# Minibinder substitutions at the interface with archaeal Rpo4

The target was Rpo4, a subunit of DNA-directed RNA polymerase from a Candidatus Bathyarchaeota archaeon. Its site combined hydrophobic and polar helical surfaces with loops, including one near the N-terminus.

Target sequence: MRKILKSEEVTLAHVKKVIEELLENSELDYMQQITLDYISKFVKIDFKSAEDLLNKLIKEFNLERHIAVQIVNILPKTIEELRTITQQSKKVKDDDLNKILQRILETIST

Starting binder sequence: SVLEEFSRQLRSLLEAYREGRISPERFREEAEELFERFYDEVEESGEGDPEFLARLFAAEVAKALWRIIEQ

The predicted pose of the binder on its target:
Amino acid sequence: MRKILKSEEVTLAHVKKVIEELLENSELDYMQQITLDYISKFVKIDFKSAEDLLNKLIKEFNLERHIAVQIVNILPKTIEELRTITQQSKKVKDDDLNKILQRILETIST
Amino acid sequence: SVLEEFSRQLRSLLEAYREGRISPERFREEAEELFERFYDEVEESGEGDPEFLARLFAAEVAKALWRIIEQ
Repeated sequence: MRKILKSEEVTLAHVKKVIEELLENSELDYMQQITLDYISKFVKIDFKSAEDLLNKLIKEFNLERHIAVQIVNILPKTIEELRTITQQSKKVKDDDLNKILQRILETIST
Repeated sequence: SVLEEFSRQLRSLLEAYREGRISPERFREEAEELFERFYDEVEESGEGDPEFLARLFAAEVAKALWRIIEQ
């Protein structure tokens, strides 16, 4: 029951962790293996770092969860990239974009 | 936008797989072809940064794959 994870509500690092846990207990089916292979090439931070950043983005900046998930999945490197990800947000404040980018950089450099 | 158009095509491909109209192997092949066309289209359009837009679309592909297996 607690394992129903919608793609907009969890980071890809979380998805990777879930699939890796399945592998510990059994062989993956073909689609699970394709998924793990694909996201392993894409995901650049570990599960704990991704969850820590996700929580900071939501709590500190009051971002919609699906926007914060997108930020963590993409790890934008510039304000312009961050604006593109957040342009549809109804909650993000333009004044916060530099602080958000700072939190991203702190996470990936640690 | 190019990203919106190709995301729609990816969603259609996902539905074809879920409905049993294509095999898992065919899905992988078509998703890879879709990504290649997306990249070419973005480069030709001159719209935005191709590397960044490729990362956005790659995330869409990953989410589509997860939707297949989360059920």

The 71-residue binder met the target mainly through its second and third helices. All structures and binding effects were computed, not measured. Each design was built on and compared with the best so far, called the working design. Substitutions always refer to the binder.

## Helix 3 and the edge of helix 2

Following p.Trp66His and p.Ile68Leu, predicted affinity for the target was about maintained, and the starting binder remained the working design. His66 still lay against target Ser7 and Val15, but lacked the tryptophan's hydrogen bond to the target Leu5 backbone and its packing with Leu5 and Ile19. Leu68 only grazed target Met31. These losses appeared tolerable here.

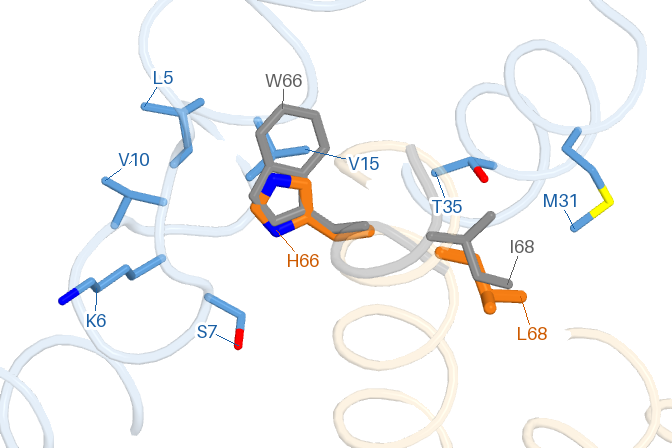
Substitutions p.Trp66His and p.Ile68Leu near target Leu5, Ser7, Val15 and Met31, with old side chains gray, new ones orange and target residues blue. The close-ups each come from a single predicted structure, whose polar contacts are dashed; the text counts only contacts that most of the models share.

The design carrying p.Glu25Phe and p.Ile68Phe showed diminished predicted binding. Glu25 had rested on target Tyr30 and Ile68 on target Met31, whereas neither phenylalanine found a stable partner. Binder Ile69 also lost Met31, so the added hydrophobic bulk yielded less packing in this region.

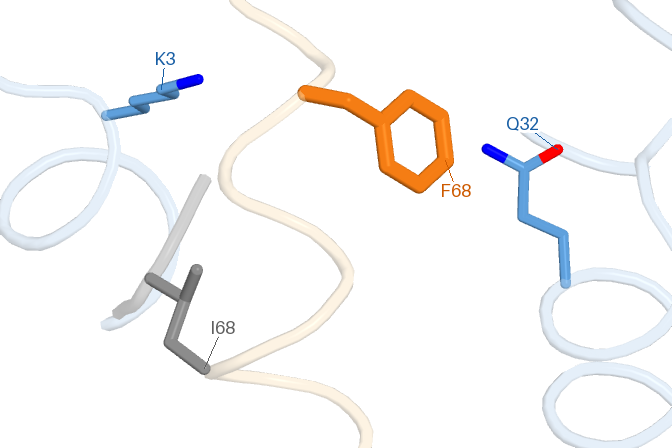
Substitution p.Ile68Phe with target Lys3 and Gln32, the old binder overlaid on the new pose.

The p.Ala62Pro and p.Glu70Arg substitutions compromised predicted affinity. Pro62 kept the alanine's contacts with target Leu12 and Tyr38 and added Ile39, but proline lacks an amide hydrogen and may have strained helix 3. Arg70 placed a positive charge near target Arg2, and binder Trp66 lost its hydrogen bond.

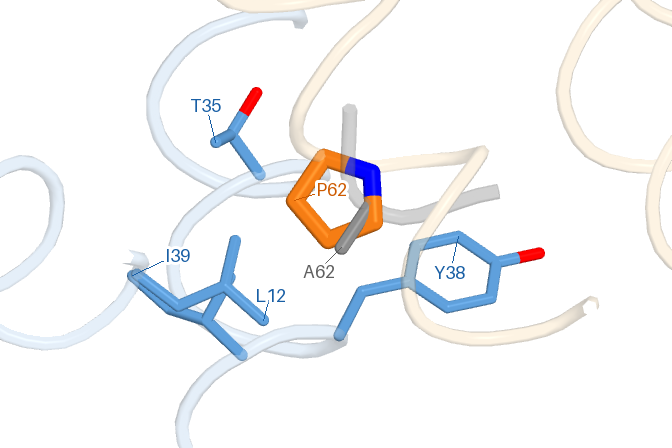
Substitution p.Ala62Pro beside target Leu12, Tyr38 and Ile39.

Under p.Pro24Trp and p.Leu56Met, modelled binding was worse. Met56 packed against target Ile74 as leucine had, but Trp24 lost the proline's contacts with target Tyr30 and Met31. Binder Glu25 and Arg28 also lost packing, suggesting that the large indole disturbed the seating of helix 2.

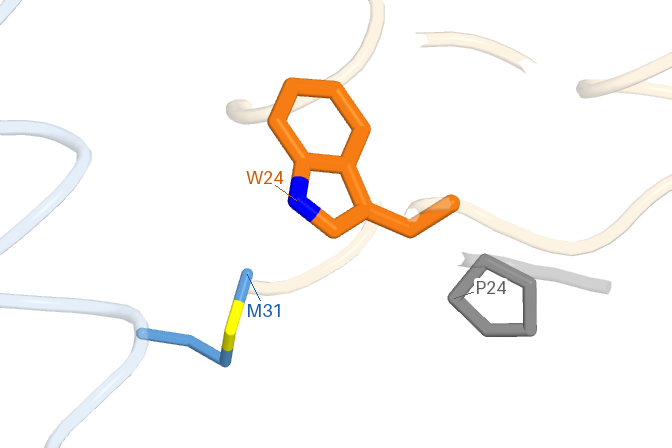
Substitution p.Pro24Trp near target Met31, the old binder overlaid on the new pose.

As a result of p.Ala58Ser and p.Leu65Ala, predicted affinity decreased. Ser58 stayed against target Phe42, but the backbone hydrogen bond to target Tyr38 disappeared. Ala65 touched target Met31 and Thr35 without reaching Tyr38, as leucine had. New Tyr38 contacts from binder Glu32 and Phe57 apparently did not compensate.

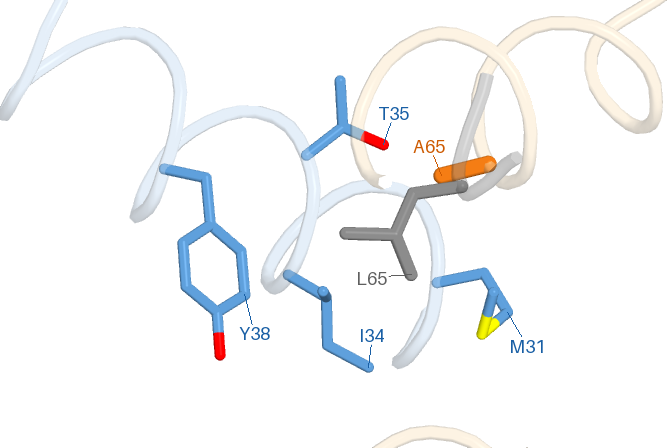
Substitution p.Leu65Ala among target Met31, Ile34, Thr35 and Tyr38.

## The target's N-terminal loop and neighbouring helices

After p.Glu32Leu, p.Lys63Gln and p.Glu70Gln, predicted affinity increased, and this became the working design. Binder Gln63 added a hydrogen bond to the backbone of target Ser7, against which lysine had only packed. Binder Gln70 bonded to the backbone of target Leu5, which glutamate had scarcely reached. Neutral amides can both donate and accept hydrogen bonds, which plausibly suited this exposed backbone. Position 32 had no stable contact before or after, and the individual contributions were not separated.

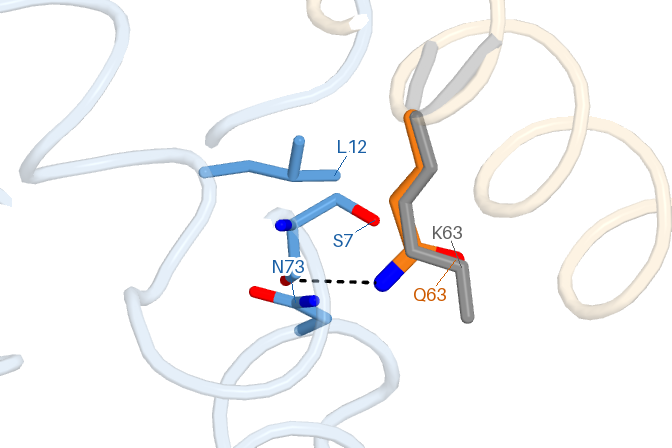
Substitution p.Lys63Gln with target Ser7, Leu12 and Asn73.

With p.Pro24Glu, p.Trp66Tyr and p.Arg67His, predicted binding was greatly diminished. Glu24 left target Tyr30 and only brushed Met31. Tyr66 retained just target Val15 from the tryptophan's hydrophobic patch, and His67 lay against target Leu5 in place of the arginine's hydrogen bond to Ser7. Several parts of the interface thus loosened together.

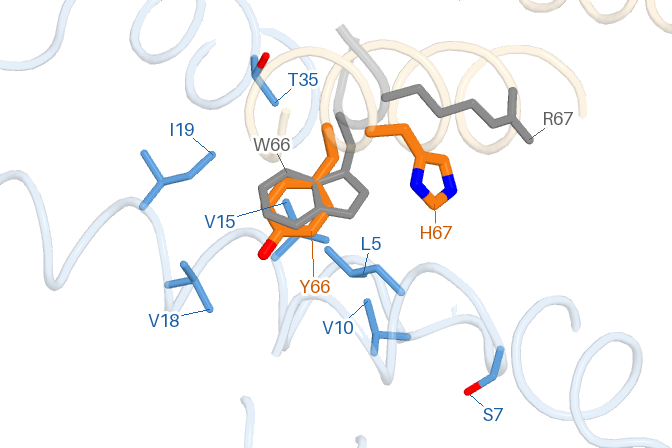
Substitutions p.Trp66Tyr and p.Arg67His near target Leu5, Ser7, Val15 and Ile19.

The p.Arg55Lys and p.Trp66Val pair lowered predicted affinity. Arg55 had hydrogen-bonded to the backbone of target Ile74 and Leu75 and formed a salt bridge with Glu81; lysine merely packed on Ile74. Val66 kept target Ser7 and Val15, as histidine had in the earlier, roughly neutral design. That comparison suggested, without isolating it, a cost from losing arginine's branched hydrogen-bonding group.

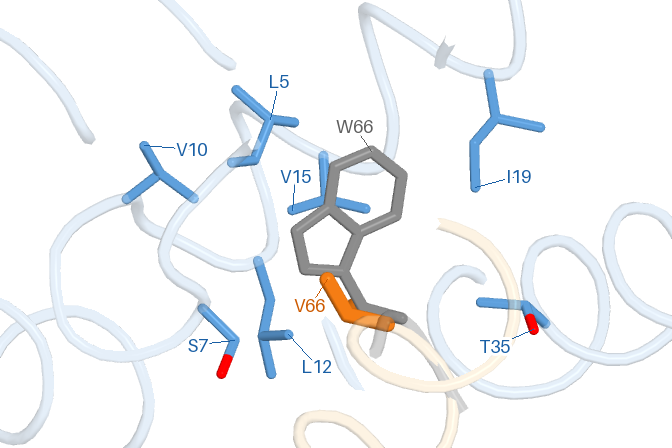
Substitution p.Trp66Val near target Leu5, Ser7, Val15 and Ile19.

Under p.Leu65Gly, p.Trp66Tyr and p.Gln70Glu, predicted binding was far worse, and no reliable pose emerged. Leu65 had packed on target Thr35 and Tyr38, while Trp66 and binder Gln70 had bonded to the target Leu5 backbone. Glycine removed a side chain and may also have destabilized the helix.

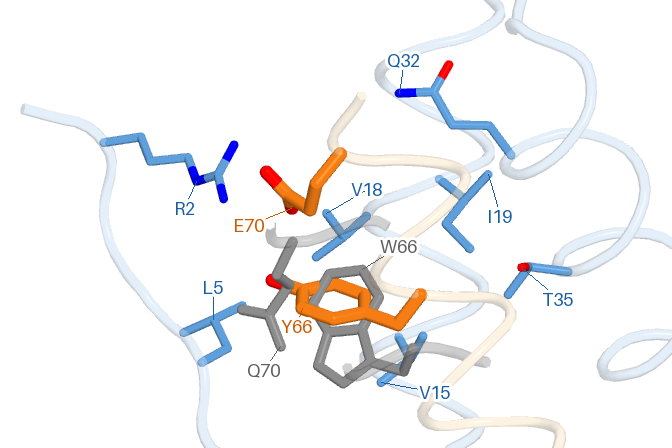
Substitutions p.Trp66Tyr and p.Gln70Glu near target Arg2, Leu5 and Val15, the variant overlaid on the earlier design's pose.

## Helix 3 across target Tyr38, Phe42 and Ile74

As a result of p.Pro24Ile, p.Ala58Val and p.Ala59Glu, computed affinity fell. Ile24 kept target Met31 but not Tyr30, and Val58 packed on target Tyr38 and Phe42 without the former backbone hydrogen bond. Glu59 left Phe42 to bond with target Gln70 and Asn73. Binder Gln63 meanwhile lost target Ser7, so the new polar contacts may have come with a shift of the helix.

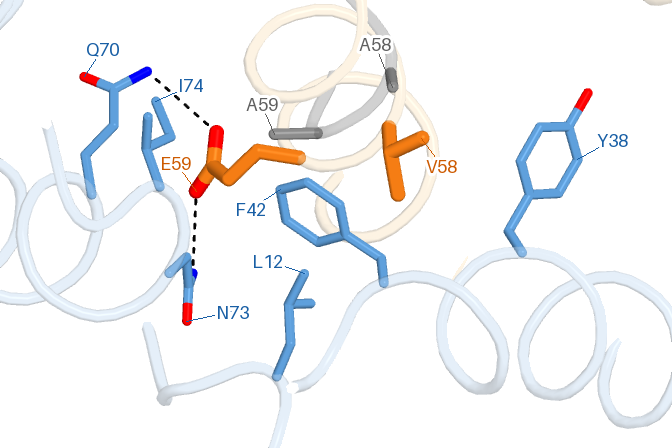
Substitutions p.Ala59Glu and p.Ala58Val near target Tyr38, Phe42, Gln70 and Asn73.

Predicted affinity following p.Leu56Phe and p.Trp66Arg decreased relative to the working design. Phe56 preserved the contact with target Ile74. Arg66 traded most of the tryptophan's packing for a salt bridge with target Glu9, which binder Arg67 also engaged. Binder Gln63 and Arg67 both lost hydrogen bonds to target Ser7, and the ion pairs appeared a poor replacement.

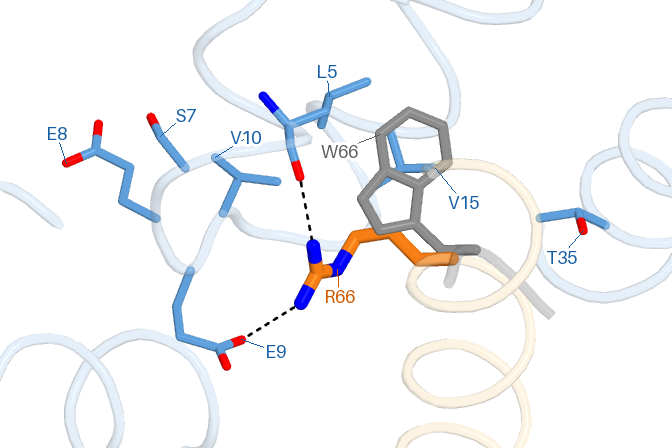
Substitution p.Trp66Arg with target Ser7, Glu9 and Val15.

The design with p.Arg28Leu, p.Ala58Tyr and p.Ala59Gly showed sharply reduced predicted binding. Leu28 only skimmed target Ile34, where arginine had packed, and Gly59 lost target Phe42. Tyr58 contacted target Tyr38 and Phe42, but binder Ala62 and Gln63 lost contacts, consistent with a bulky ring wedging the helix away.

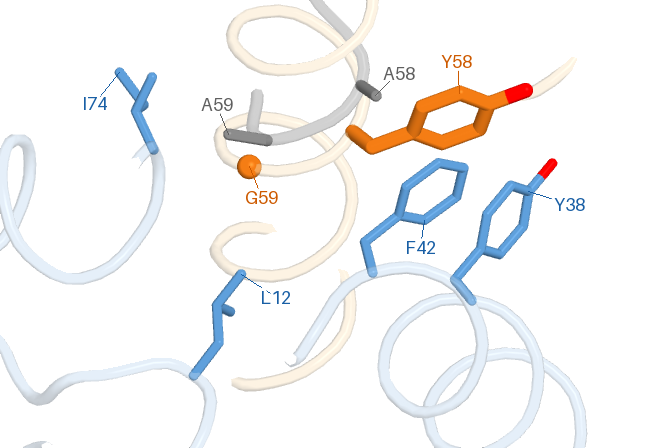
Substitutions p.Ala58Tyr and p.Ala59Gly near target Tyr38 and Phe42.

The p.Glu25Ala, p.Phe52Asn and p.Ala58Leu substitutions severely compromised predicted affinity, leaving the pose uncertain. Phe52 had covered target Ile74, Glu81, Thr84 and Ile85, a largely nonpolar surface that a short amide would probably fill poorly. Crowding by Leu58 near target Phe42, or shortening Glu25 beside target Tyr30, could also have contributed.

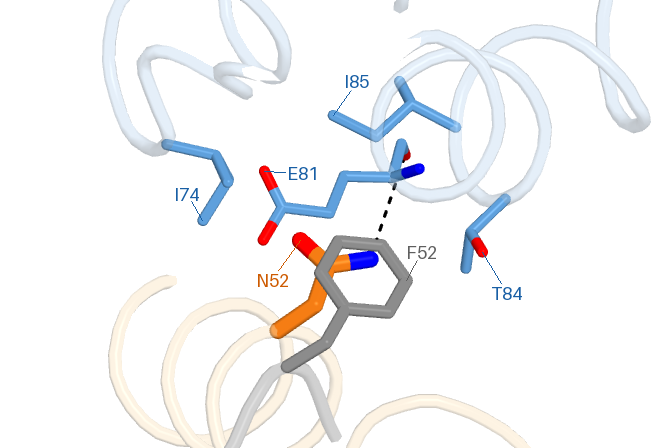
Substitution p.Phe52Asn with target Ile74, Glu81, Thr84 and Ile85.

Under p.Glu25Gln, p.Leu65Ala and p.Gln71Glu, modelled binding was much worse, without a dependable placement of the binder. Glu25 had touched target Tyr30, and Gln71 had no regular partner. Every design that shortened Leu65 fared worse, suggesting that its reach to target Tyr38 mattered, although it was never changed alone.

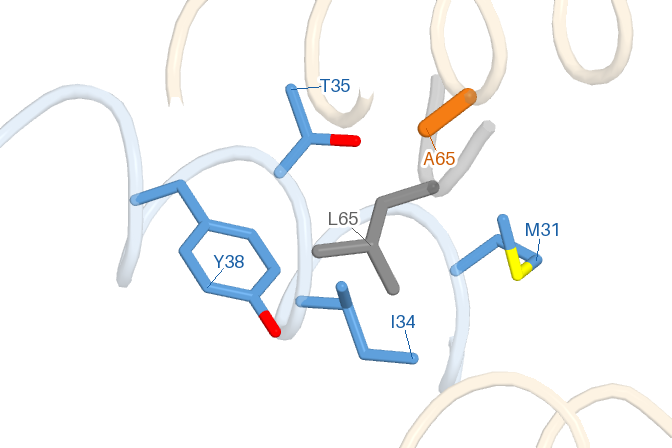
Substitution p.Leu65Ala beside target Met31, Ile34, Thr35 and Tyr38.

With p.Phe52Tyr, p.Ala58Leu and p.Trp66Gln, predicted affinity dropped steeply, and new contacts could not be assigned with confidence. The substitutions added polarity at the hydrophobic patches around target Ile85 and Val15 and bulk beside target Phe42. Both designs containing Leu58 lost a clear pose, in keeping with limited room there.

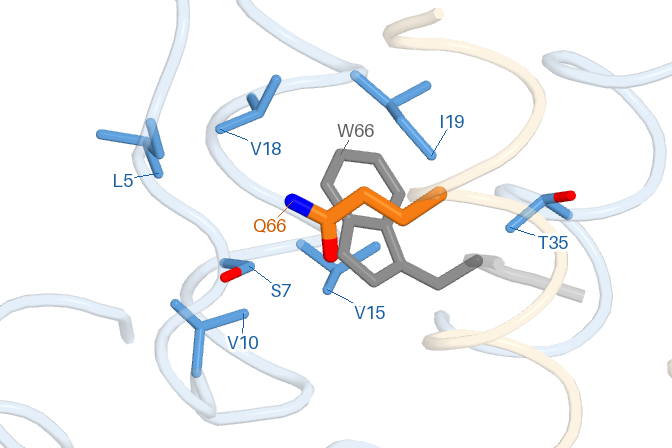
Substitution p.Trp66Gln near target Leu5, Val15 and Ile19.

## Both binder helices around target Met31 and Tyr38

Following p.Ala59Ile and p.Ile69Tyr, predicted affinity decreased greatly. Ile59 exchanged target Phe42 for Leu12 and Asn73. Tyr69 reached target Leu22 and kept Gln32, but gave up the isoleucine's contacts with target Ile19, Met31 and Thr35. Distant binder residues Phe52 and Arg55 also lost contacts, suggesting that the added bulk displaced helix 3.

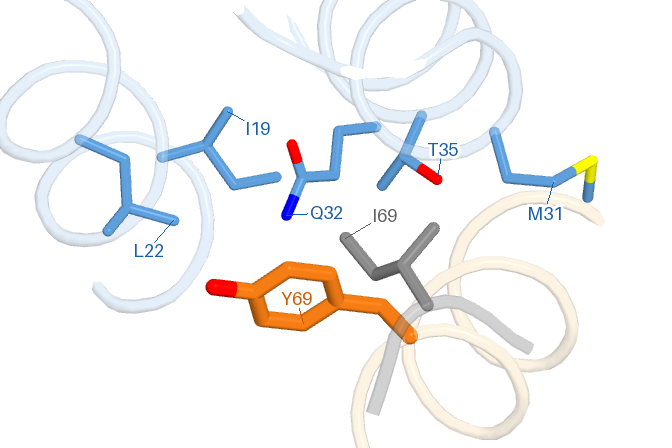
Substitution p.Ile69Tyr among target Ile19, Leu22, Met31 and Gln32.

The design carrying p.Arg28Ala and p.Phe35Ala showed greatly enhanced predicted binding and became the working design. Ala28 kept the arginine's contact with target Ile34 and added Met31. Ala35 packed on target Tyr38, whereas phenylalanine had made no lasting contact. Smaller side chains may have let helix 2 settle closer. Binder Ala58 and Gln63 lost hydrogen bonds, however, so the contacts did not fully explain the size of the gain.

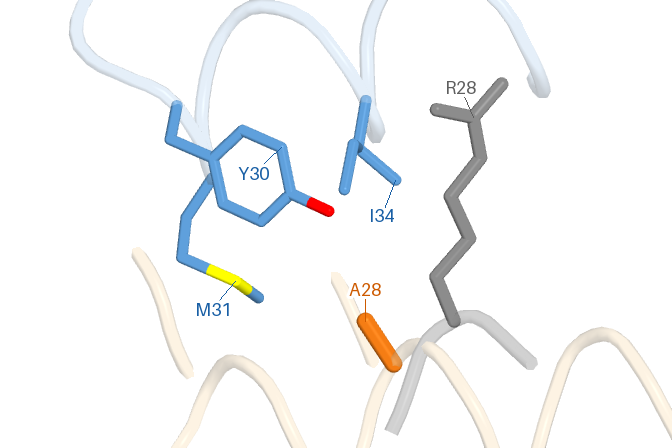
Substitution p.Arg28Ala with target Tyr30, Met31 and Ile34.

The p.Leu32Tyr and p.Gln70Asp substitutions weakened predicted affinity. Leu32 by now packed on target Tyr38; tyrosine kept this contact and added a hydrogen bond to the target Ile34 backbone. Asp70 formed a salt bridge and a hydrogen bond with target Arg2 but abandoned Leu5. The bond to the Leu5 backbone may have been worth more than an exposed ion pair.

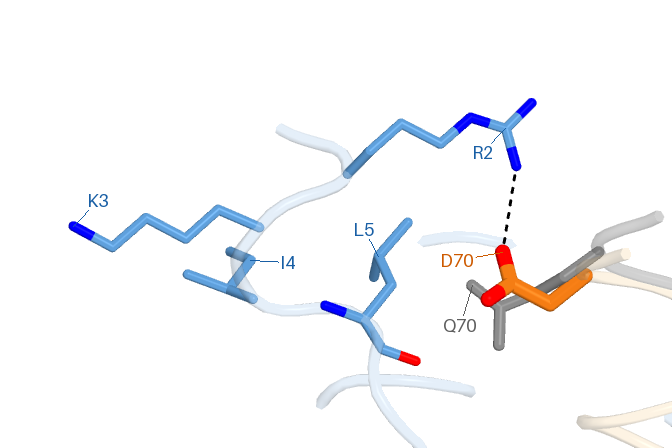
Substitution p.Gln70Asp near target Arg2, Ile4 and Leu5.

Under p.Pro24Ala, p.Ala59Val and p.Ile69Ala, predicted binding was better, and all three were carried forward. Ala24 maintained the contact with target Met31. Val59 packed against target Leu12, Asn73 and Ile74, a surface that alanine had hardly reached. Ala69 released target Ile19 and Thr35 but kept Met31 and Gln32, while binder Gln63 regained its hydrogen bond and Leu65 and Ile68 gained packing. Redistributing bulk may have seated helix 3 more evenly.

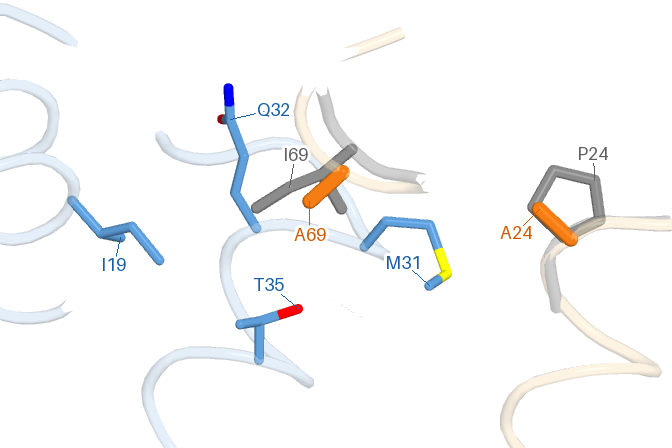
Substitutions p.Ile69Ala and p.Pro24Ala near target Ile19, Met31, Gln32 and Thr35.

## The resulting interface

This last design was the best overall, with a confidently modelled interface and far better predicted binding than the start. It combined p.Pro24Ala, p.Arg28Ala, p.Glu32Leu, p.Phe35Ala, p.Ala59Val, p.Lys63Gln, p.Ile69Ala and p.Glu70Gln.

Final binder sequence: SVLEEFSRQLRSLLEAYREGRISAERFAEEALELAERFYDEVEESGEGDPEFLARLFAVEVAQALWRIAQQ

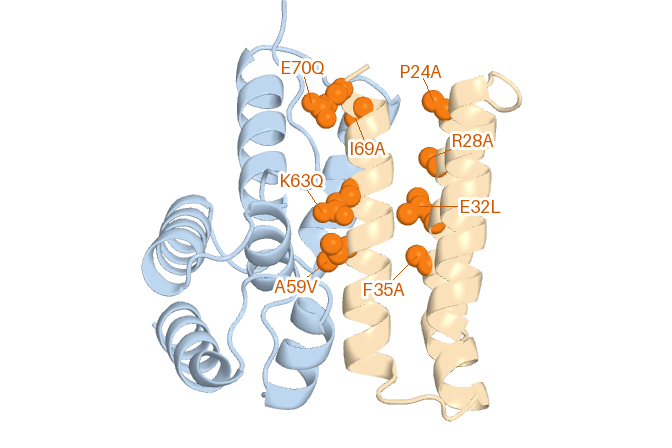
The whole final complex, with the target pale blue, the binder pale orange and side chains differing from the start as orange spheres.

Although substitutions were only assessed in groups, the predictions favored hydrophobic anchors interspersed with small residues. Binder Phe52 and Leu56 covered the patch around target Ile74, with Val59 extending toward target Leu12, while binder Leu32, Val61 and Leu65 packed on target Tyr38. Trp66 lay over target Val15 and Ile19, though histidine was tolerated in one design. Alanine suited binder positions 24, 28 and 69 near target Met31, and 35, 58 and 62 near target Tyr38 and Phe42.

At the margins, the predictions favored hydrogen bonds to the target's backbone: binder Arg55 to Ile74 and Leu75, alongside its Glu81 salt bridge, and binder Gln63 and Gln70 to Ser7 and Leu5. They disfavored designs that put aromatic bulk at binder positions 24, 58, 68 or 69, shortened Leu65, made position 52 polar, introduced glycine or proline into helix 3, or exchanged hydrogen bonds to the N-terminal loop for exposed salt bridges.